The target is small nuclear ribonucleoprotein Sm D2 from Brassicaceae.

Target sequence: MSKPMEEDTNQGKTEEEEFNTGPLSVLMMSVKNNTQVLINCRNNRKLLGRVRAFDRHCNMVLENVREMWTEVPKTGKGKKKALPVNRDRFISKMFLRGDSVIIVLRNPK

Starting nanobody (VHH), numbered sequentially along the chain: QLQLVESGGGLVQAGGSMRLSCAASRNITLFEMGWHRQAPGKQRELVAKIRSLLIDYADSVKGRFTISRDNTKNTVYLQMNSLKVEDTAVYYCAAEDLLNPILYWGQGTQVTVSS

A model of the two together, with the target as the first chain:
Amino acid sequence: MSKPMEEDTNQGKTEEEEFNTGPLSVLMMSVKNNTQVLINCRNNRKLLGRVRAFDRHCNMVLENVREMWTEVPKTGKGKKKALPVNRDRFISKMFLRGDSVIIVLRNPK
Amino acid sequence: QLQLVESGGGLVQAGGSMRLSCAASRNITLFEMGWHRQAPGKQRELVAKIRSLLIDYADSVKGRFTISRDNTKNTVYLQMNSLKVEDTAVYYCAAEDLLNPILYWGQGTQVTVSS
């Protein structure tokens, strides 16, 4: 027996509606507006870049990426305290596995 | 490598509808997919493209054509409604690998719209 007509609620959500209004909208905004996002990854690397494409698992293709991290150089034999050094490099295009993503920040300055 | 195979073309009367399919040989979820067409004596032109649900249409087909994607079948579709004689062309499926900007083409499928 078929169900009676329900109230005027949306029954057929689309992938487009999910990406525009759901939590993945942070990535969709980057795709639509060619804007940067800042991504914290599991290997203590930060990626500042533009999302060209993504899927529901946060796998993404990034463009014009600045990868940033901090490392402590070895000082040789001594016990001398080494200060952290900020490193970066430019990556024109990269694939990022979704399981490496911890935090995505939109509209960074 | 990526192979693209179009299907669904043929003869249709003006005002009619037709759906084209493009089967890809591997996962295309992170590619930019599209349809282009080439009428006799004309240059190939973009019809529609899709990237993570960002969709763009040529002005001449807006409101009549719809591009869509089925990720489970690695297939892209072009639904063409309200067809006009001017839509007669060979339609090509295209895919762009966004990591390595290589453009892949199918062999094309003929669409003929009769008056």

All structures and outcomes described here are computational predictions, and none has been confirmed by experiment.

The S52Y mutant underperforms the starting design in silico. The edit swaps a small serine in CDR2 for a bulky aromatic residue. Neither version can be placed reliably on the target, so there are no trustworthy contacts to explain the drop. The starting design remains the incumbent, the best design so far.

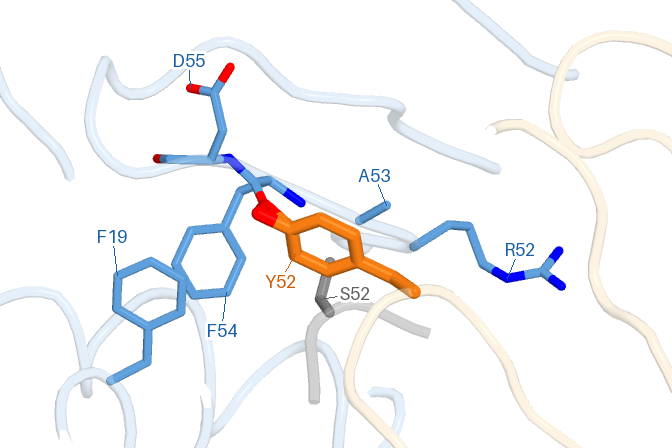
S52Y near target Phe19, Ala53, Phe54 and Asp55, with the old side chain in gray, the new one in orange and target residues in blue. In every panel, a dashed line is a polar contact in that particular model; only those that persist from model to model count as bonds in the text.

With L53G, also in CDR2, predicted affinity rises sharply. The binder has no dependable placement with Leu53, but with Gly53 it settles onto the target, and the glycine lightly brushes the target's helical residues Glu15, Glu16 and Met28. Since glycine offers so little contact itself, the likely benefit is that it removes an obstructing side chain or lets the loop adopt a shape that fits. This mutant becomes the incumbent.

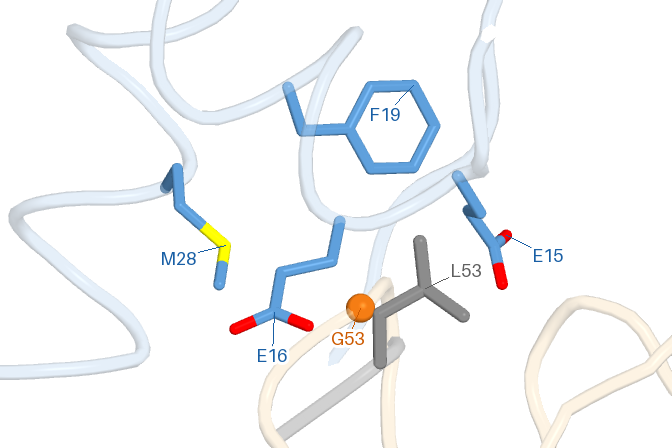
L53G beside target Glu15, Glu16, Phe19 and Met28.

P101D, in CDR3, is expected to help. Binder Pro101 only grazes target Lys93, whereas Asp101 forms a salt bridge with it. Two binder neighbours also engage that lysine: Leu98 gains a backbone hydrogen bond to it, and Leu99 now rests against it. The charge pair probably anchors the loop, and losing proline's rigid ring may help the neighbours settle. The incumbent now carries L53G+P101D.

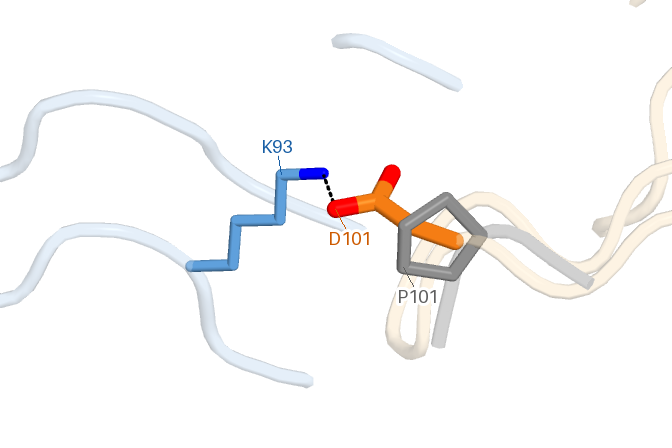
P101D with target Lys93.

I55M leaves predicted affinity essentially unchanged. In CDR2, Ile55 makes only marginal contact with target Glu16, and the longer methionine lies against it more fully. A nonpolar chain beside a charged glutamate plausibly gains little from the closer contact. The incumbent keeps Ile55.

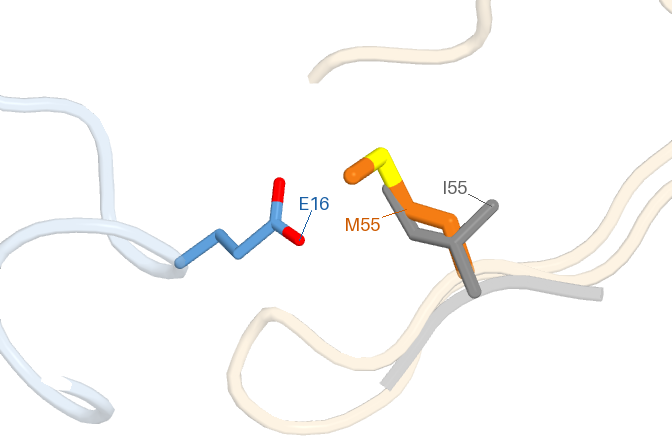
I55M next to target Glu16.

The L98F mutant is expected to be a weaker binder than the incumbent. Like leucine, phenylalanine at this CDR3 position leans on target Arg52 and makes the backbone hydrogen bond to target Lys93. Binder Leu30 even gains contact with target Asp55. The contacts do not explain the loss, though the larger, rigid ring may fit less comfortably. Leu98 stays.

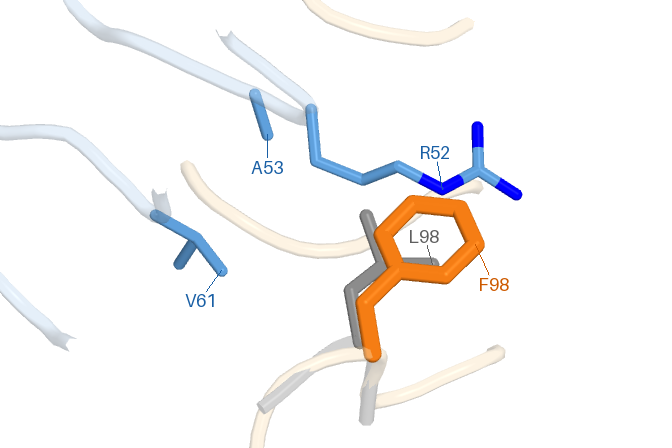
L98F among target Arg52, Ala53 and Val61.

For G53D, the predicted effect is strongly negative. The incumbent's Gly53 sits just within reach of target Glu15, Glu16, Phe19 and Met28, while the aspartate version has no reliable binding position. A likely cause is that the edit crowds a tight spot and brings a negative charge close to two glutamates. It is not carried forward.

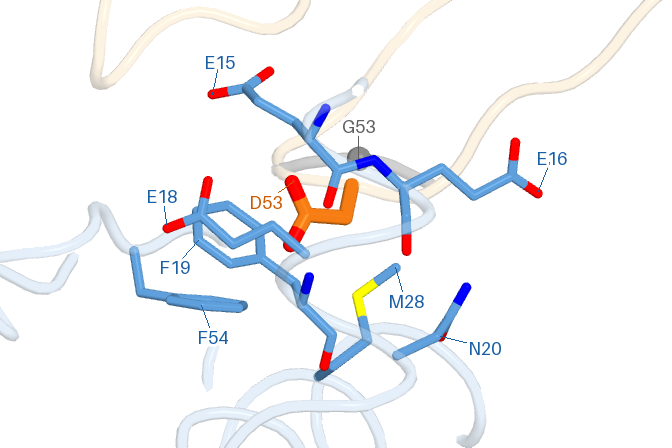
G53D overlaid on the incumbent's pose, near target Glu15, Glu16, Phe19 and Met28.

L54I performs about as well as the incumbent in silico. Leu54 in CDR2 lies against target Val31 and Lys32, and isoleucine keeps both while reaching target Met28. Elsewhere, binder Leu30 and Arg51 gain contacts with target Asp55 and Ala53, respectively, but the salt bridge from binder framework Arg69 to target Glu15 disappears. These changes may offset one another, and either aliphatic residue seems to suit this helix surface. Leu54 is retained.

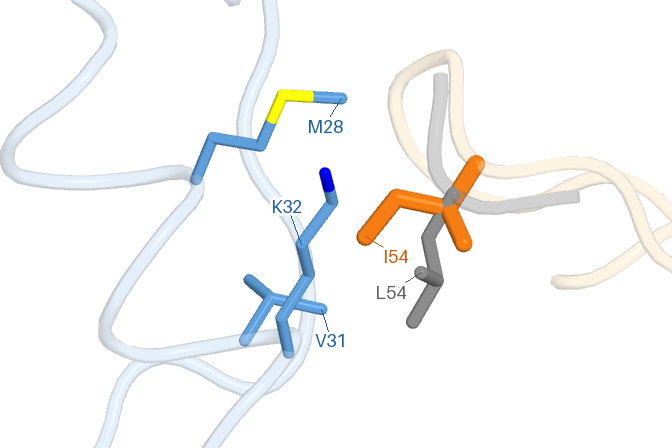
L54I alongside target Met28, Val31 and Lys32.

L99Y is expected to hurt. Leu99 in CDR3 nestles against Val61, Lys93 and Met94 on the target's strands. Tyrosine keeps the latter two contacts but loses Val61, which suggests that a flat ring with a polar tip follows this hydrophobic surface less well than branched leucine. The incumbent stands.

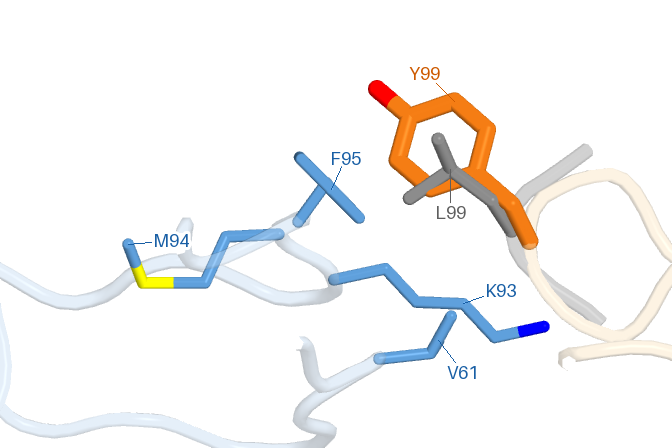
L99Y with target Val61, Lys93, Met94 and Phe95.

The predicted effect of L98I is roughly neutral. Isoleucine preserves both the contact with target Arg52 and the backbone hydrogen bond to target Lys93, although binder Leu54 slips away from target Val31. Position 98 appears to tolerate different branching when size and nonpolar character stay the same. The edit is not adopted.

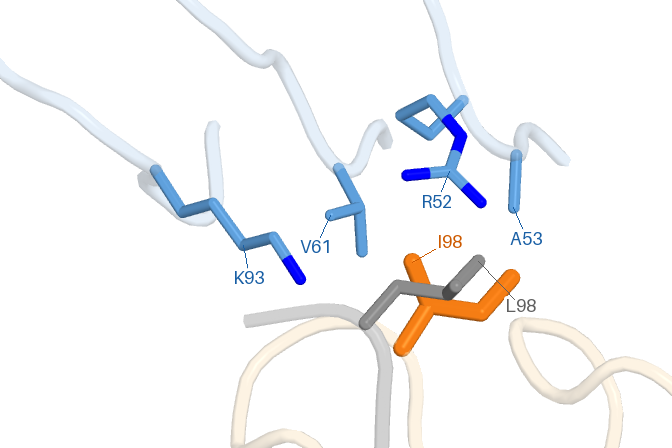
L98I near target Arg52, Ala53, Val61 and Lys93.

The I55L mutant is expected to bind about as strongly as the incumbent. Leucine turns the glancing contact between binder Ile55 and target Glu16 into a fuller one, as methionine does, and again nothing clear comes of it. Extra nonpolar contact here seems to matter little, and Ile55 remains.

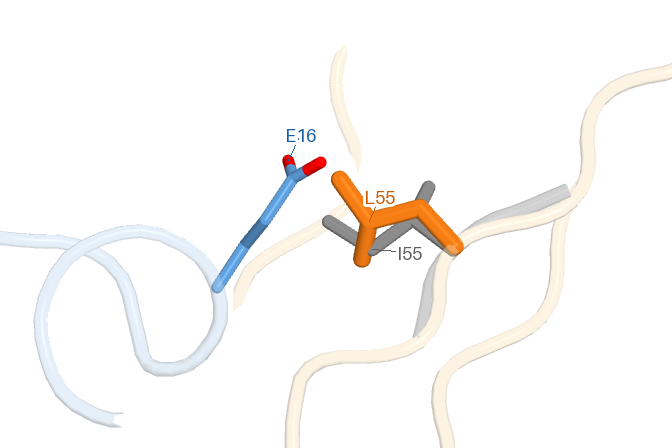
I55L beside target Glu16.

With G53R, predicted affinity falls steeply. Glycine's light contacts with target Glu15, Glu16, Phe19 and Met28 give way to a complex that cannot be modelled with confidence. A positive charge might seem a good match for the glutamates, but arginine is probably too large for the space. The incumbent keeps Gly53.

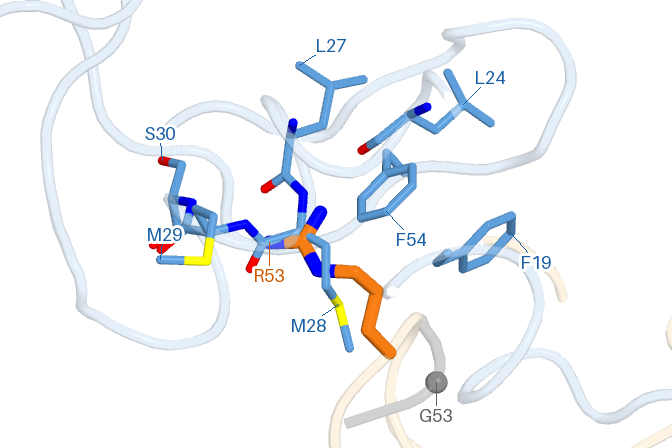
G53R superimposed on the incumbent's pose, with target Phe19, Leu24, Leu27, Met28 and Phe54.

S52L underperforms the incumbent by a wide margin in silico. Binder Ser52 sits against target Phe54 and hydrogen-bonds to its backbone, whereas the leucine mutant finds no convincing position on the target. Leucine has no hydroxyl to offer, and its bulk may also push CDR2 away from the strand. Ser52 is kept.

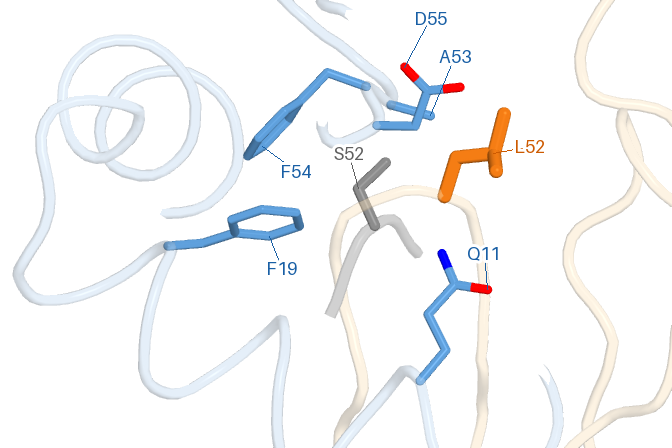
S52L near target Phe19, Ala53, Phe54 and Asp55.

For G53N, the predicted effect is negative. The mutant still docks, and Asn53 presses against target Glu16 and Phe19, which glycine only skims. However, binder Arg69 loses its salt bridge with target Glu15. Making room for even a modest neutral side chain may therefore cost more than its new contacts return. The incumbent is unchanged.

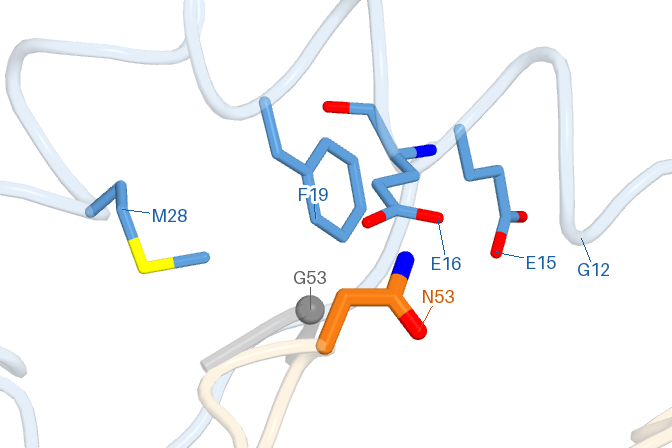
G53N among target Glu15, Glu16, Phe19 and Met28.

The L98R mutant is expected to be a much weaker binder. Where binder Leu98 rests on target Arg52 and hydrogen-bonds through the backbone to target Lys93, arginine leaves the binder's placement uncertain. Repulsion from those two basic residues is a plausible contributor, along with the loss of a compact nonpolar side chain. The edit is dropped.

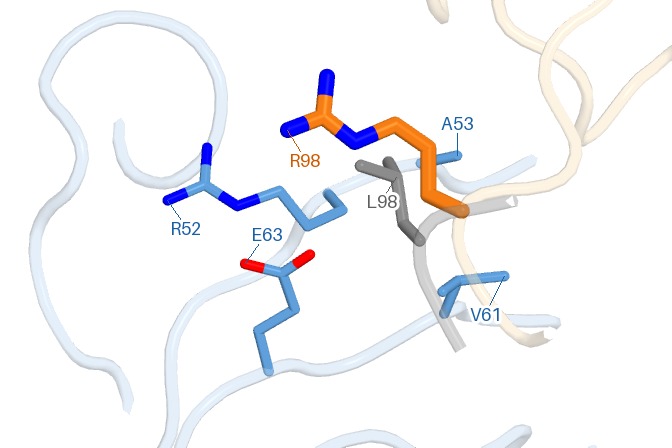
L98R with target Arg52, Ala53, Val61 and Glu63.

L98E is expected to hurt badly. Glutamate replaces leucine's packing against target Arg52 with a salt bridge and keeps the backbone hydrogen bond to target Lys93. Binder Arg51 gains contact with target Ala53, while binder Leu54 loses target Val31. These contacts alone do not account for so large a drop. Since both charges fare poorly at position 98, the site may be partly buried, so that stripping water from a charged group costs more than a salt bridge repays. The incumbent retains Leu98.

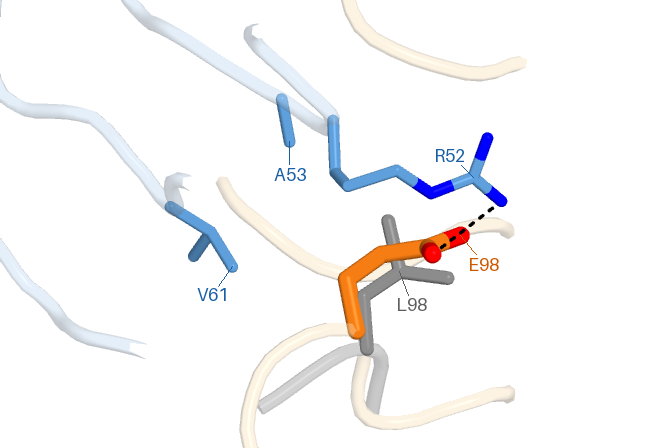
L98E beside target Arg52, Ala53 and Val61.

With G53K, predicted affinity falls far below the incumbent's. Glycine fits close to target Glu15, Glu16, Phe19 and Met28, but with lysine no credible binding arrangement emerges. As with arginine, any attraction to the glutamates seems unable to make up for a lack of room. The edit is not kept.

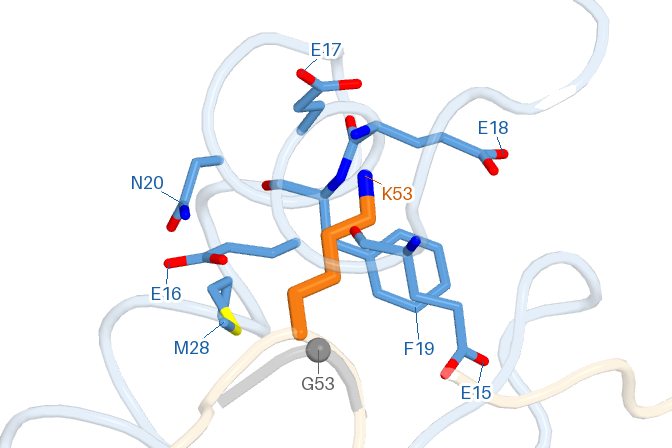
G53K laid over the incumbent's pose, near target Glu15, Glu16, Phe19 and Met28.

The best design overall is L53G+P101D. It is expected to be a much stronger binder than the starting design, and its interface is predicted with moderate confidence.

Final sequence: QLQLVESGGGLVQAGGSMRLSCAASRNITLFEMGWHRQAPGKQRELVAKIRSGLIDYADSVKGRFTISRDNTKNTVYLQMNSLKVEDTAVYYCAAEDLLNDILYWGQGTQVTVSS

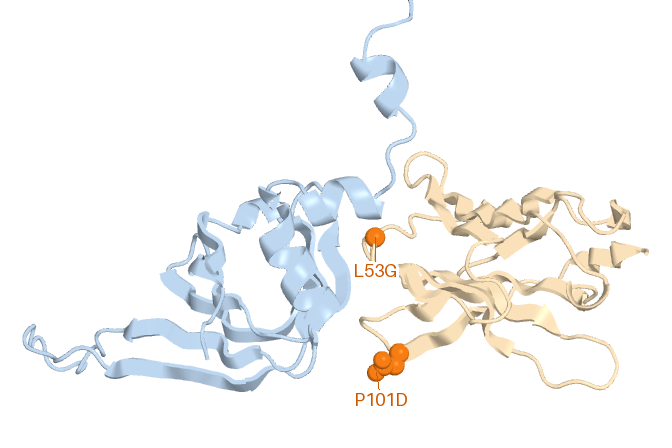
The whole final complex, with the target in pale blue, the binder in pale orange and the L53G+P101D edits as orange spheres.

Against this target, the predictions favor a CDR2 that stays small where it approaches most closely. Binder position 52 does best as serine, which hydrogen-bonds to the backbone of target Phe54, and position 53 as glycine, next to the target's helices. Position 54 accepts leucine or isoleucine against target Val31 and Lys32, while isoleucine, leucine and methionine serve about equally at 55.

In CDR3, they favor leucine or isoleucine at 98 against target Arg52, leucine at 99 against target Val61, Lys93 and Met94, and aspartate at 101 to pair with target Lys93. The modelled interface also includes binder residues that no mutant tests. In CDR1, Thr29 touches target Asp55, and Leu30 sits among target Ala53, Phe54, Asn59, Val61 and Phe95. Binder Arg51 hydrogen-bonds to the backbone of target Arg52 despite their like charges, and framework Arg69 and Asn71 hold target Glu15 through a salt bridge and a hydrogen bond.

The predictions disfavor bulky residues at binder position 52, every side chain tried at 53, either charge at 98, and the aromatic replacements tried at 98 and 99. An added contact, even a salt bridge, appears to help only when the side chain's size and polarity suit its surroundings.